# Mutations in a minibinder against a DUF6973 domain-containing protein

A lone tryptophan, accompanied by a histidine and a glutamate, marked one part of the binding site on the target, a DUF6973 domain-containing protein. The binder was a helical minibinder of 88 residues.

Target sequence: MSALKQYDRLTDAEKDYVKSNPFHVFSIKSAKEKAFEETSREFGKNGRNDASDAFRHCFWSALMARELGYMNAQRFTNAHESSPDNPFMEKKMDLHNNDVGLCIGARGGSDRSLSNACMAALQGGELMIIP

Starting binder sequence: SKLEKKRDELLAIFEELFLRDKFIKKNKGKVSEAEIRKFEQDLFAAFKRYSDILAEAAKFPNDPAIRQLVKDVNDGYDALIRQIIYGN

This is the structural model for those sequences.
């Protein structure tokens, strides 16, 4: 079964990050909410390992990189994916899609422009999915 | 002690914020922007209290009671942050 229950818990690396950067939680939470809302708007769902999941990871990462900077956002997204229970292929997919998003967000822009860039990356075959 | 009282107050605040976050999420669209901003302000204040307690506790790294106090606030913080980021 999926690692959905793992997303109900912080990984050890996530705990370390938020202890060192407690005020970053506001940006992480806001980005997550925006990413889930935009994914629902664009796809009608928030799926797993599919196109909607790839977009969500890209956009969440882009929002965080814009707000926290590339290196901080990368540290958190790596921490998020670091669960020992994360299947190898899902981790590889998520890390790739996060990195595309981090690069998009590092250039800045509005929520709309970041969403559009992530959608373009998906449509252009730059994001990974597991069919 | 004074630090233990601060710990107890902070844990009570963490529990309240935990429940407020659940309420806001369950009642999305029915909670005003002012209420959401107040929650964020209170959360920010709680993070400052947490940081202050950790800074004070760091002065006594070998005290078993202070180590337990740090564990208590860290456990509460972890539960609250899990609820805020990933909770329903």
């Amino acid at each position: 079964m999926s690692a959905l229950k793992q997303y109900d818990r912080l990984t050890d690396a996530e705990k370390d990050y938020v202890k060192s950067n407690p005020f970053h939680v506001f940006s992480i939470k806001s980005a997550k909410e925006k990413a889930f809302e935009e994914t629902s708007r664009e796809f009608g769902k928030n799926g797993r390992n599919d196109a909607s999941d790839a977009f969500r990871h890209c956009f969440w990462s882009a929002l965080m990189a814009r707000e926290l900077g590339y290196m901080n956002a990368q540290r958190f997204t790596n921490a998020h994916e670091s669960s020992p229970d994360n299947p190898f292929m899902e981790k590889k997919m998520d890390l790739h899609n996060n990195d595309v998003g981090l690069c998009i967000g590092a250039r800045g822009g509005s929520d709309r422009s970041l969403s559009n860039a992530c959608m373009a990356a998906l449509q252009g075959g730059e994001l990974m999915i597991i069919p | 002690s004074k630090l233990e009282k601060k710990r107890d107050e902070l844990l009570a605040i963490f529990e309240e914020l935990f429940l407020r976050d659940k309420f806001i999420k369950k009642n999305k669209g029915k909670v005003s922007e002012a209420e959401i901003r107040k929650f964020e302000q209170d959360l920010f204040a709680a993070f400052k209290r947490y940081s202050d307690i950790l800074a004070e506790a760091a002065k006594f790294p070998n005290d078993p009671a202070i180590r337990q106090l740090v564990k208590d606030v860290n456990d509460g913080y972890d539960a609250l942050i899990r609820q805020i980021i990933y909770g329903n």

In the starting model, binder Y86 on helix 3 lay against that tryptophan, target W60, while binder helix 2 covered target P22, F23, V25 and F26. Every structure and binding effect described here was computed, not measured. Each design was made by mutating the best binder so far, called the template, and was compared with it.

Design 1. With F47M and I85E introduced, the predicted affinity for the target fell sharply. In the template, binder F47 on helix 2 rested on target P22, F23, V25 and F26, and binder I85 on helix 3 lay against target V25 and I28. The variant could not be placed reliably. Losing an aromatic ring and putting a charge against nonpolar side chains could both have hurt, but this pair did not separate them.

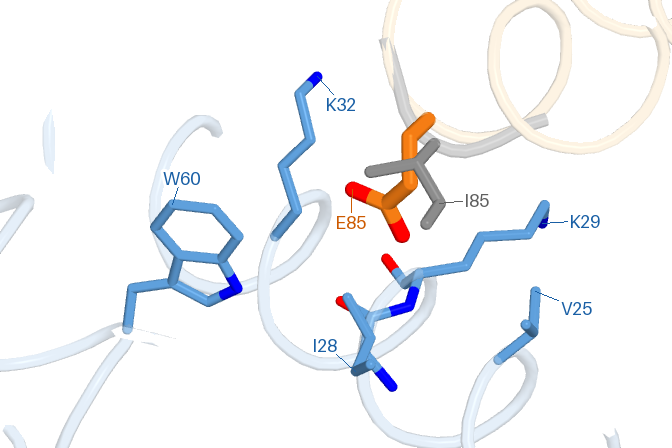
Binder mutation I85E near target V25, I28, K29, K32 and W60, with the old side chain gray, the new one orange and the target residues blue. Throughout, dashed lines are the polar contacts of just the one model drawn; the text counts only contacts that most of the models share.

Design 2. Following E15K and N74D, the binder was expected to hold the target about as tightly as the template did. Binder position 15, on helix 1, made no lasting contact with either charge. On helix 3, N74 had touched target K19, whereas the aspartate found no steady partner despite its complementary charge. Binder Y77 gained a hydrogen bond to the target K19 backbone, and some packing was lost elsewhere. Neither mutation was kept.

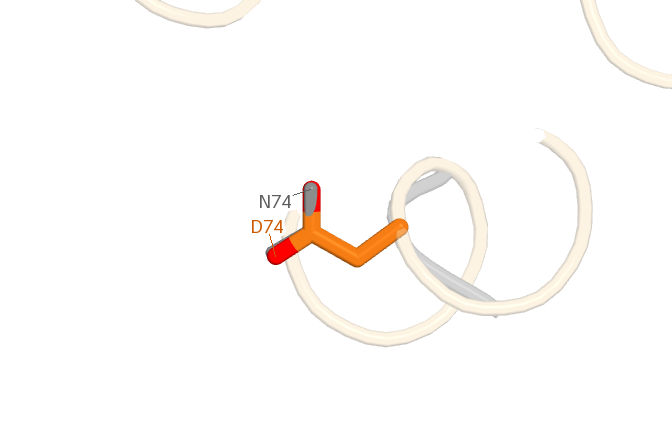
Binder mutation N74D, with no target residue near enough to be drawn.

Design 3. The computed verdict on K48G was essentially unchanged binding. Binder K48, on helix 2, had only grazed target F23, and glycine made no persistent contact. Glycine tends to destabilize helices, but no net cost appeared here, although contacts shifted around binder F44, Y77, I81 and I84. The template stood.

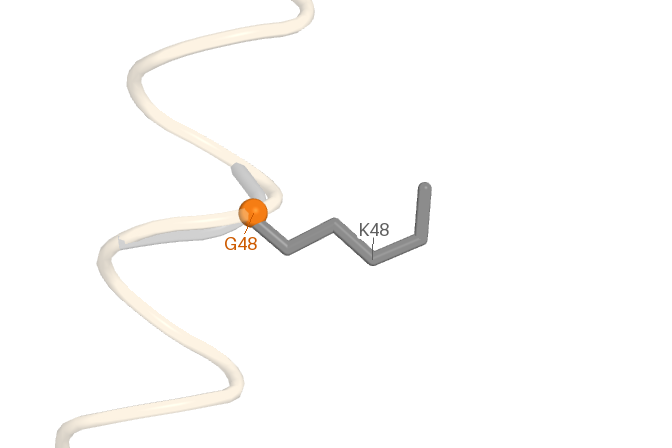
Binder mutation K48G, with no target residue in drawing range.

Design 4. Relative to the template, L43R made the predicted interaction far weaker. Binder L43, on helix 2, had leaned on the ring of target F26, and the arginine variant had no dependable bound arrangement. The likely reason was that this spot suited a hydrophobic partner better than a charged group that is costly to take out of water. Leucine stayed.

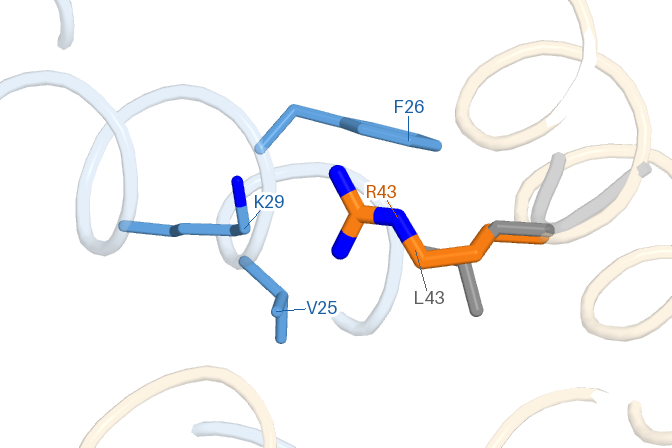
Binder mutation L43R beside target V25, F26 and K29.

Design 5. Checked in silico, Y86L looked like a large downgrade. The binder's tyrosine had nestled among target Y7, L10, E14, W60 and H80, hydrogen bonding to E14 and H80. Leucine has neither the reach of the ring nor a hydroxyl, which probably explained the loss, though the variant's placement was too uncertain to show new contacts. Tyrosine was retained.

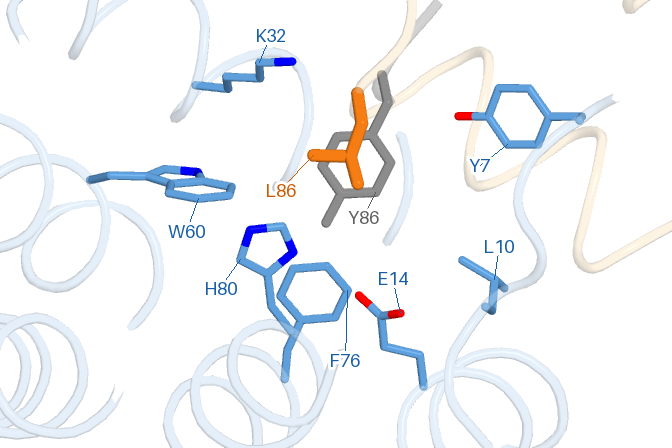
Binder mutation Y86L among target Y7, L10, E14, W60 and H80.

Design 6. For the I85W variant, the modelled interface bound worse. Besides fitting against target V25 and I28, binder I85 had made a hydrogen bond through its backbone to target K32. No trustworthy pose emerged with tryptophan, and it was dropped. Hydrophobicity alone was apparently not enough, perhaps because the indole was too bulky for the space.

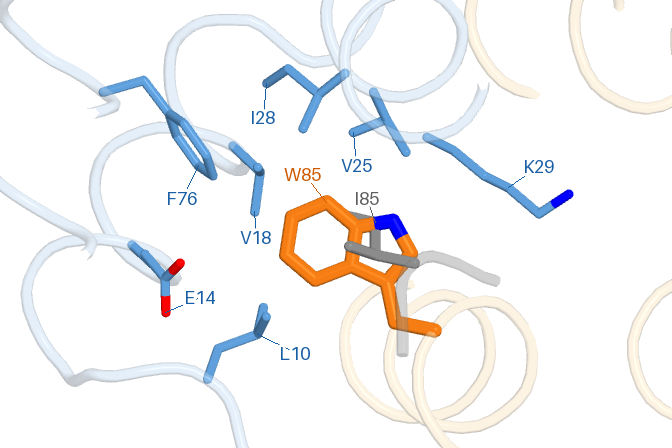
Binder mutation I85W with target V18, V25, I28, K29 and F76 among its neighbours.

Design 7. With K48M introduced, the predicted affinity held steady. Methionine did not turn the lysine's glancing touch on target F23 into a stable hydrophobic contact. Together with the glycine result, this suggested that binder position 48 contributed little to the interface, and the template was unchanged.

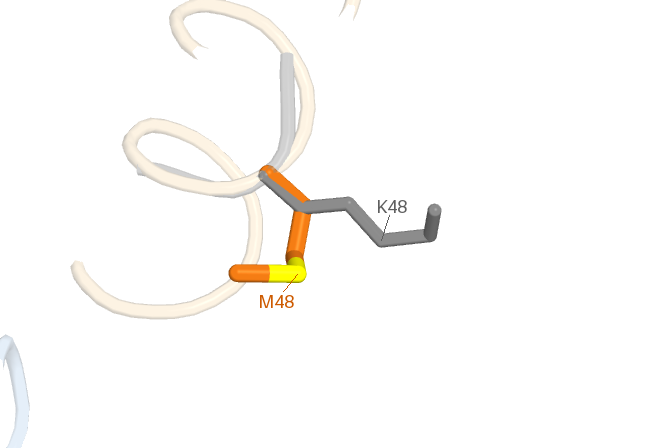
Binder mutation K48M, with no target residue close enough to show.

Design 8. Following I85E alone, the binder was predicted to hold the target far less tightly. The isoleucine's fit against target V25 and I28 gave way to a complex that could not be modelled with confidence, plausibly because a carboxylate is poorly accommodated on that nonpolar surface. This mutation was thus sufficient for a loss like that of design 1, leaving the effect of F47M unknown. Isoleucine stayed.

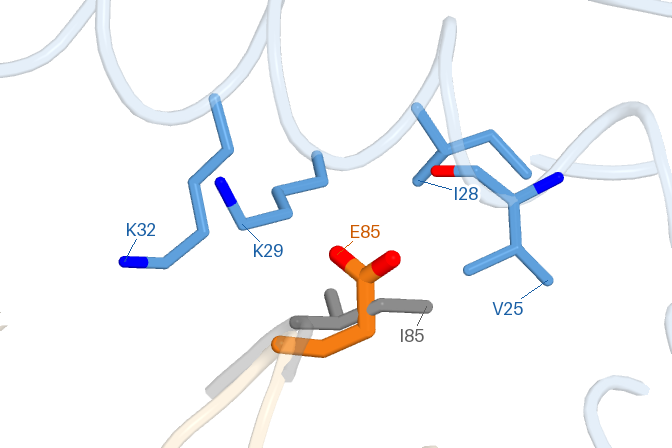
Binder mutation I85E beside target V25, I28, K29 and K32.

Design 9. The verdict on Y50F was no real change in predicted binding. Binder Y50, on helix 2, had just brushed target K19, and phenylalanine had no consistent contact. Binder F44 also lost its packing against target F26, without evident cost. The hydroxyl seemed dispensable, but the mutation was not carried forward.

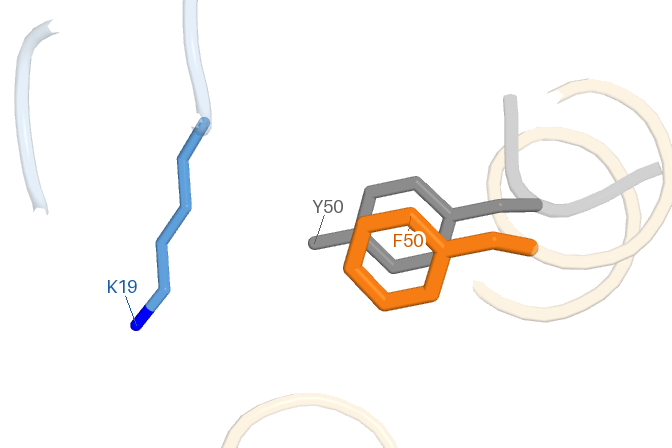
Binder mutation Y50F near target K19.

Design 10. Relative to the template, F44I with Y86N made the computed interaction much weaker. Binder F44 had covered target F23 and F26, while binder Y86 had reached target E14, W60 and H80. The variant had no reliable placement and was discarded. Asparagine can form hydrogen bonds but is much shorter than tyrosine. Design 5 made position 86 the natural suspect, although F44I could have contributed.

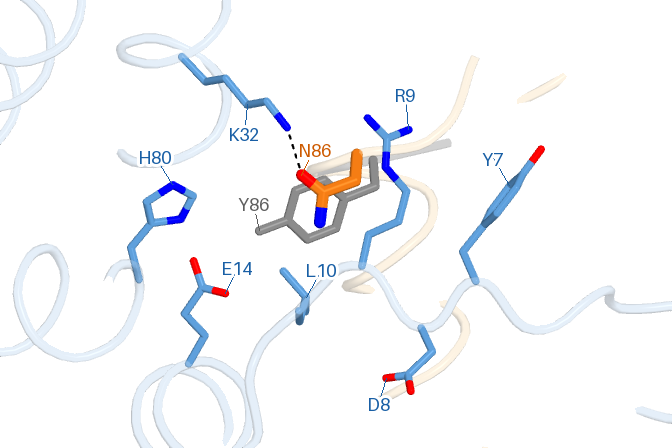
Binder mutation Y86N with target Y7, L10, E14 and H80 among the surrounding residues.

Design 11. Checked in silico, R82S looked like a major upgrade. Binder R82, on helix 3, had lain against target loop residues R9 and L10. Serine sat against target Y7, D8 and R9 and hydrogen bonded to the R9 backbone. Binder E15 on helix 1 now reached target A3 and L4, bonding to the A3 backbone, while binder L43 loosened from target F26. Serine may have allowed a snugger fit to the loop in this template. This design became the new template.

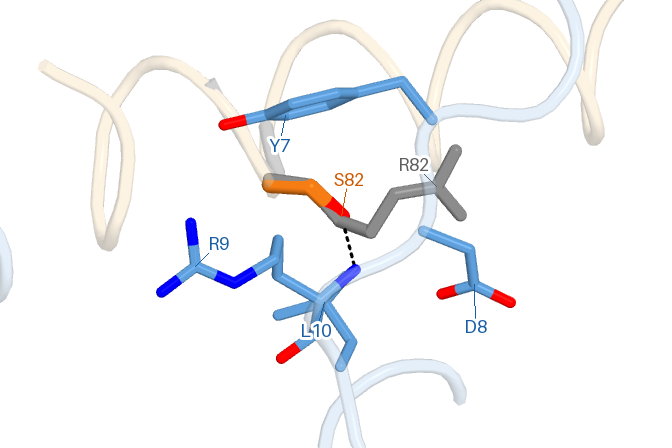
Binder mutation R82S against target Y7, D8, R9 and L10.

Design 12. For the variant with D78N and A79S, the interface was predicted to bind better. On binder helix 3, N78 kept the aspartate's contact with target K15 but gave up the template's salt bridge to target K19. Binder A79 had simply touched target L4 and Y7, whereas serine hydrogen bonded to their backbones. Binder F14 also gained contact with target L4, as some other packing lapsed. The backbone bonds were an attractive explanation, but neither mutation was tested alone. Both entered the template.

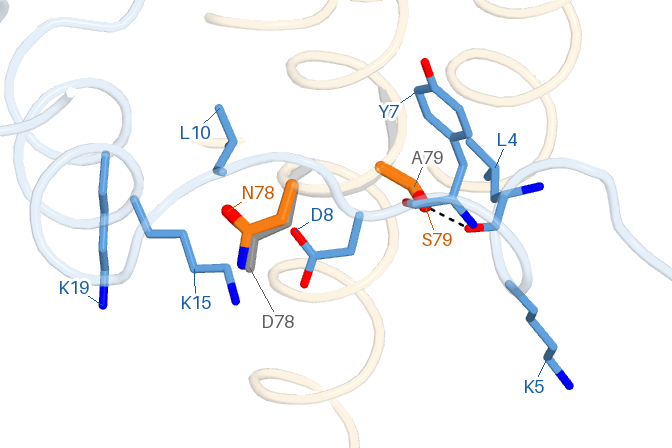
Binder mutations D78N and A79S near target L4, Y7, L10, K15 and K19.

Design 13. With F14D introduced, the computed affinity stayed about level. Binder F14, on helix 1, had rested against target L4, and aspartate did the same. That so drastic a change in chemistry was tolerated suggested that this contact mattered little. The template kept phenylalanine.

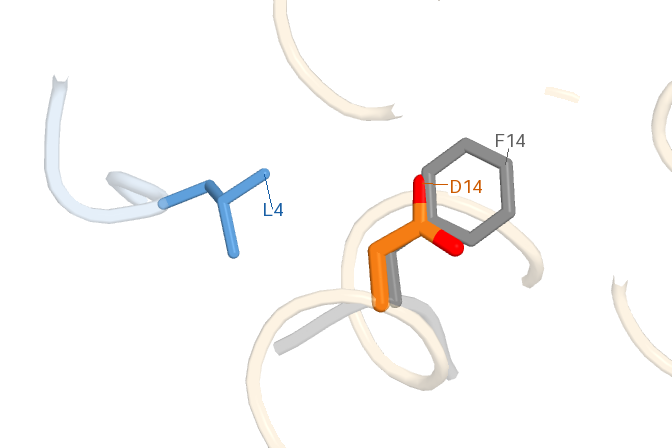
Binder mutation F14D next to target L4.

Design 14. Following L11V and S82N, the binder was expected to bind less tightly. Binder position 11, on helix 1, merely traded a faint contact with target L4 for one with target M1. Binder N82 kept serine's hydrogen bond to the target R9 backbone and also bonded to that of Y7. However, binder F14 lost target L4, and binder E15 lost target S2, even as packing returned around target P22 and F26. A looser helix 1 might have explained the decline, with either mutation responsible. Neither was kept.

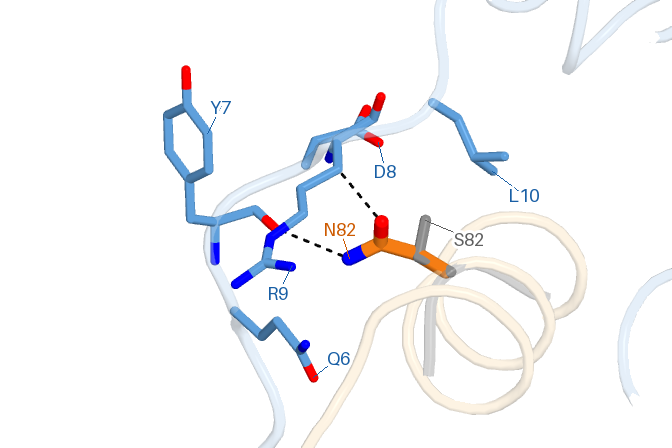
Binder mutation S82N alongside target Q6, Y7, D8, R9 and L10.

Design 15. The verdict on L43F was improved binding in the prediction. In the template, binder L43 only skimmed target F26, whereas phenylalanine packed against it. Binder F39 and I84 also closed on that target ring, although binder F47 lost contact with target F23 and V25. A larger nonpolar surface probably suited this spot, consistent with arginine's poor showing. L43F joined the template.

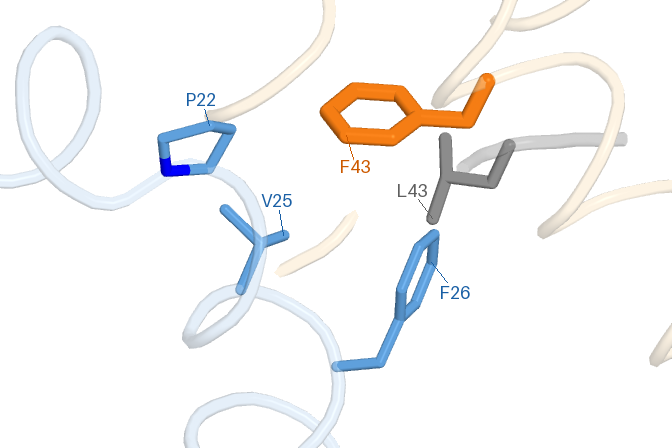
Binder mutation L43F by target P22, V25 and F26.

Design 16. Relative to the template, F18W made the modelled interaction neither clearly stronger nor weaker. Binder F18, on helix 1, had covered target A3, L4 and Y7, and tryptophan retained A3 and L4 but not Y7. The larger ring found no additional partner, and it was not adopted.

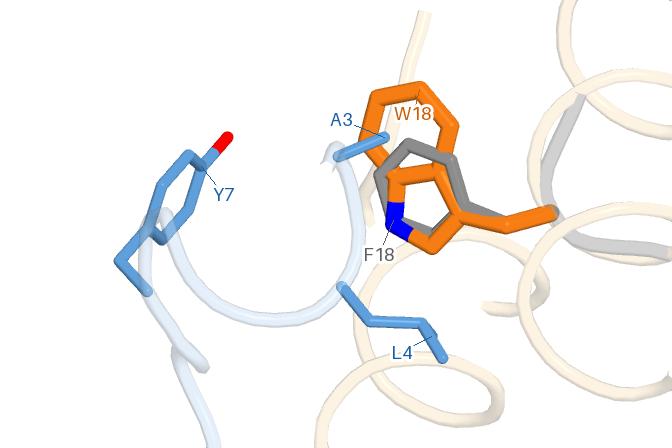
Binder mutation F18W near target A3, L4 and Y7.

Design 17. Checked in silico, F39N with S82K looked like a wash. On binder helix 2, N39 barely reached target F26, where phenylalanine had packed. Binder K82 lay along target D8, R9 and L10 without serine's backbone hydrogen bond, and helix 1 lost some packing. The contacts did not explain why this cost so little. The tolerance of lysine also meant that small size, lack of charge or that bond could not alone account for serine's advantage over arginine. The template was retained.

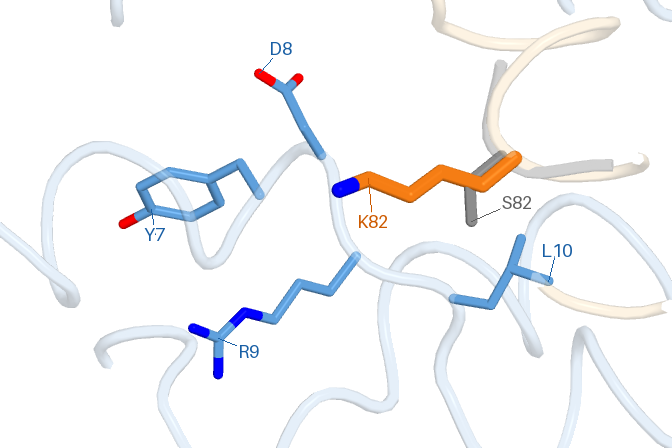
Binder mutation S82K against target Y7, D8, R9 and L10.

The best binder overall was design 15, which carried L43F, D78N, A79S and R82S. It was predicted to bind far better than the start, with a confidently modelled interface.

Final binder sequence: SKLEKKRDELLAIFEELFLRDKFIKKNKGKVSEAEIRKFEQDFFAAFKRYSDILAEAAKFPNDPAIRQLVKDVNDGYNSLISQIIYGN

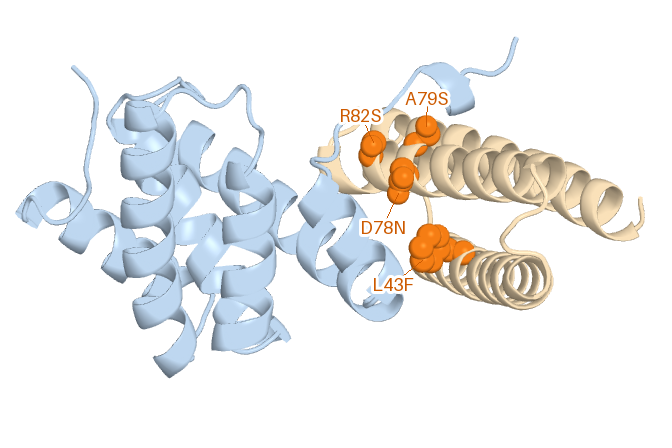
The whole final complex, with the target pale blue, the binder pale orange and the side chains from L43F, D78N, A79S and R82S as orange spheres.

Taken together, the predictions favored a binder anchored by helix 3, with tyrosine at 86 reaching target E14, W60 and H80, and isoleucine at 85 against target I28. Binder Y77, I81 and I84 extended the packing over target V18 and V25, though they were never mutated. On helix 2, phenylalanine was preferred at binder 43, facing target F26. Along the target loop from Y7 to L10, the models favored serine at binder 82, although lysine was tolerated alongside F39N, and they favored binder N78 and S79 as a pair.

The substitutions tried at binder 14, 15, 18, 48, 50 and 74 made little predicted difference. The changes to avoid, by these predictions, were arginine at 43, glutamate or a bulky tryptophan at 85, and a shorter, nonaromatic side chain in place of Y86.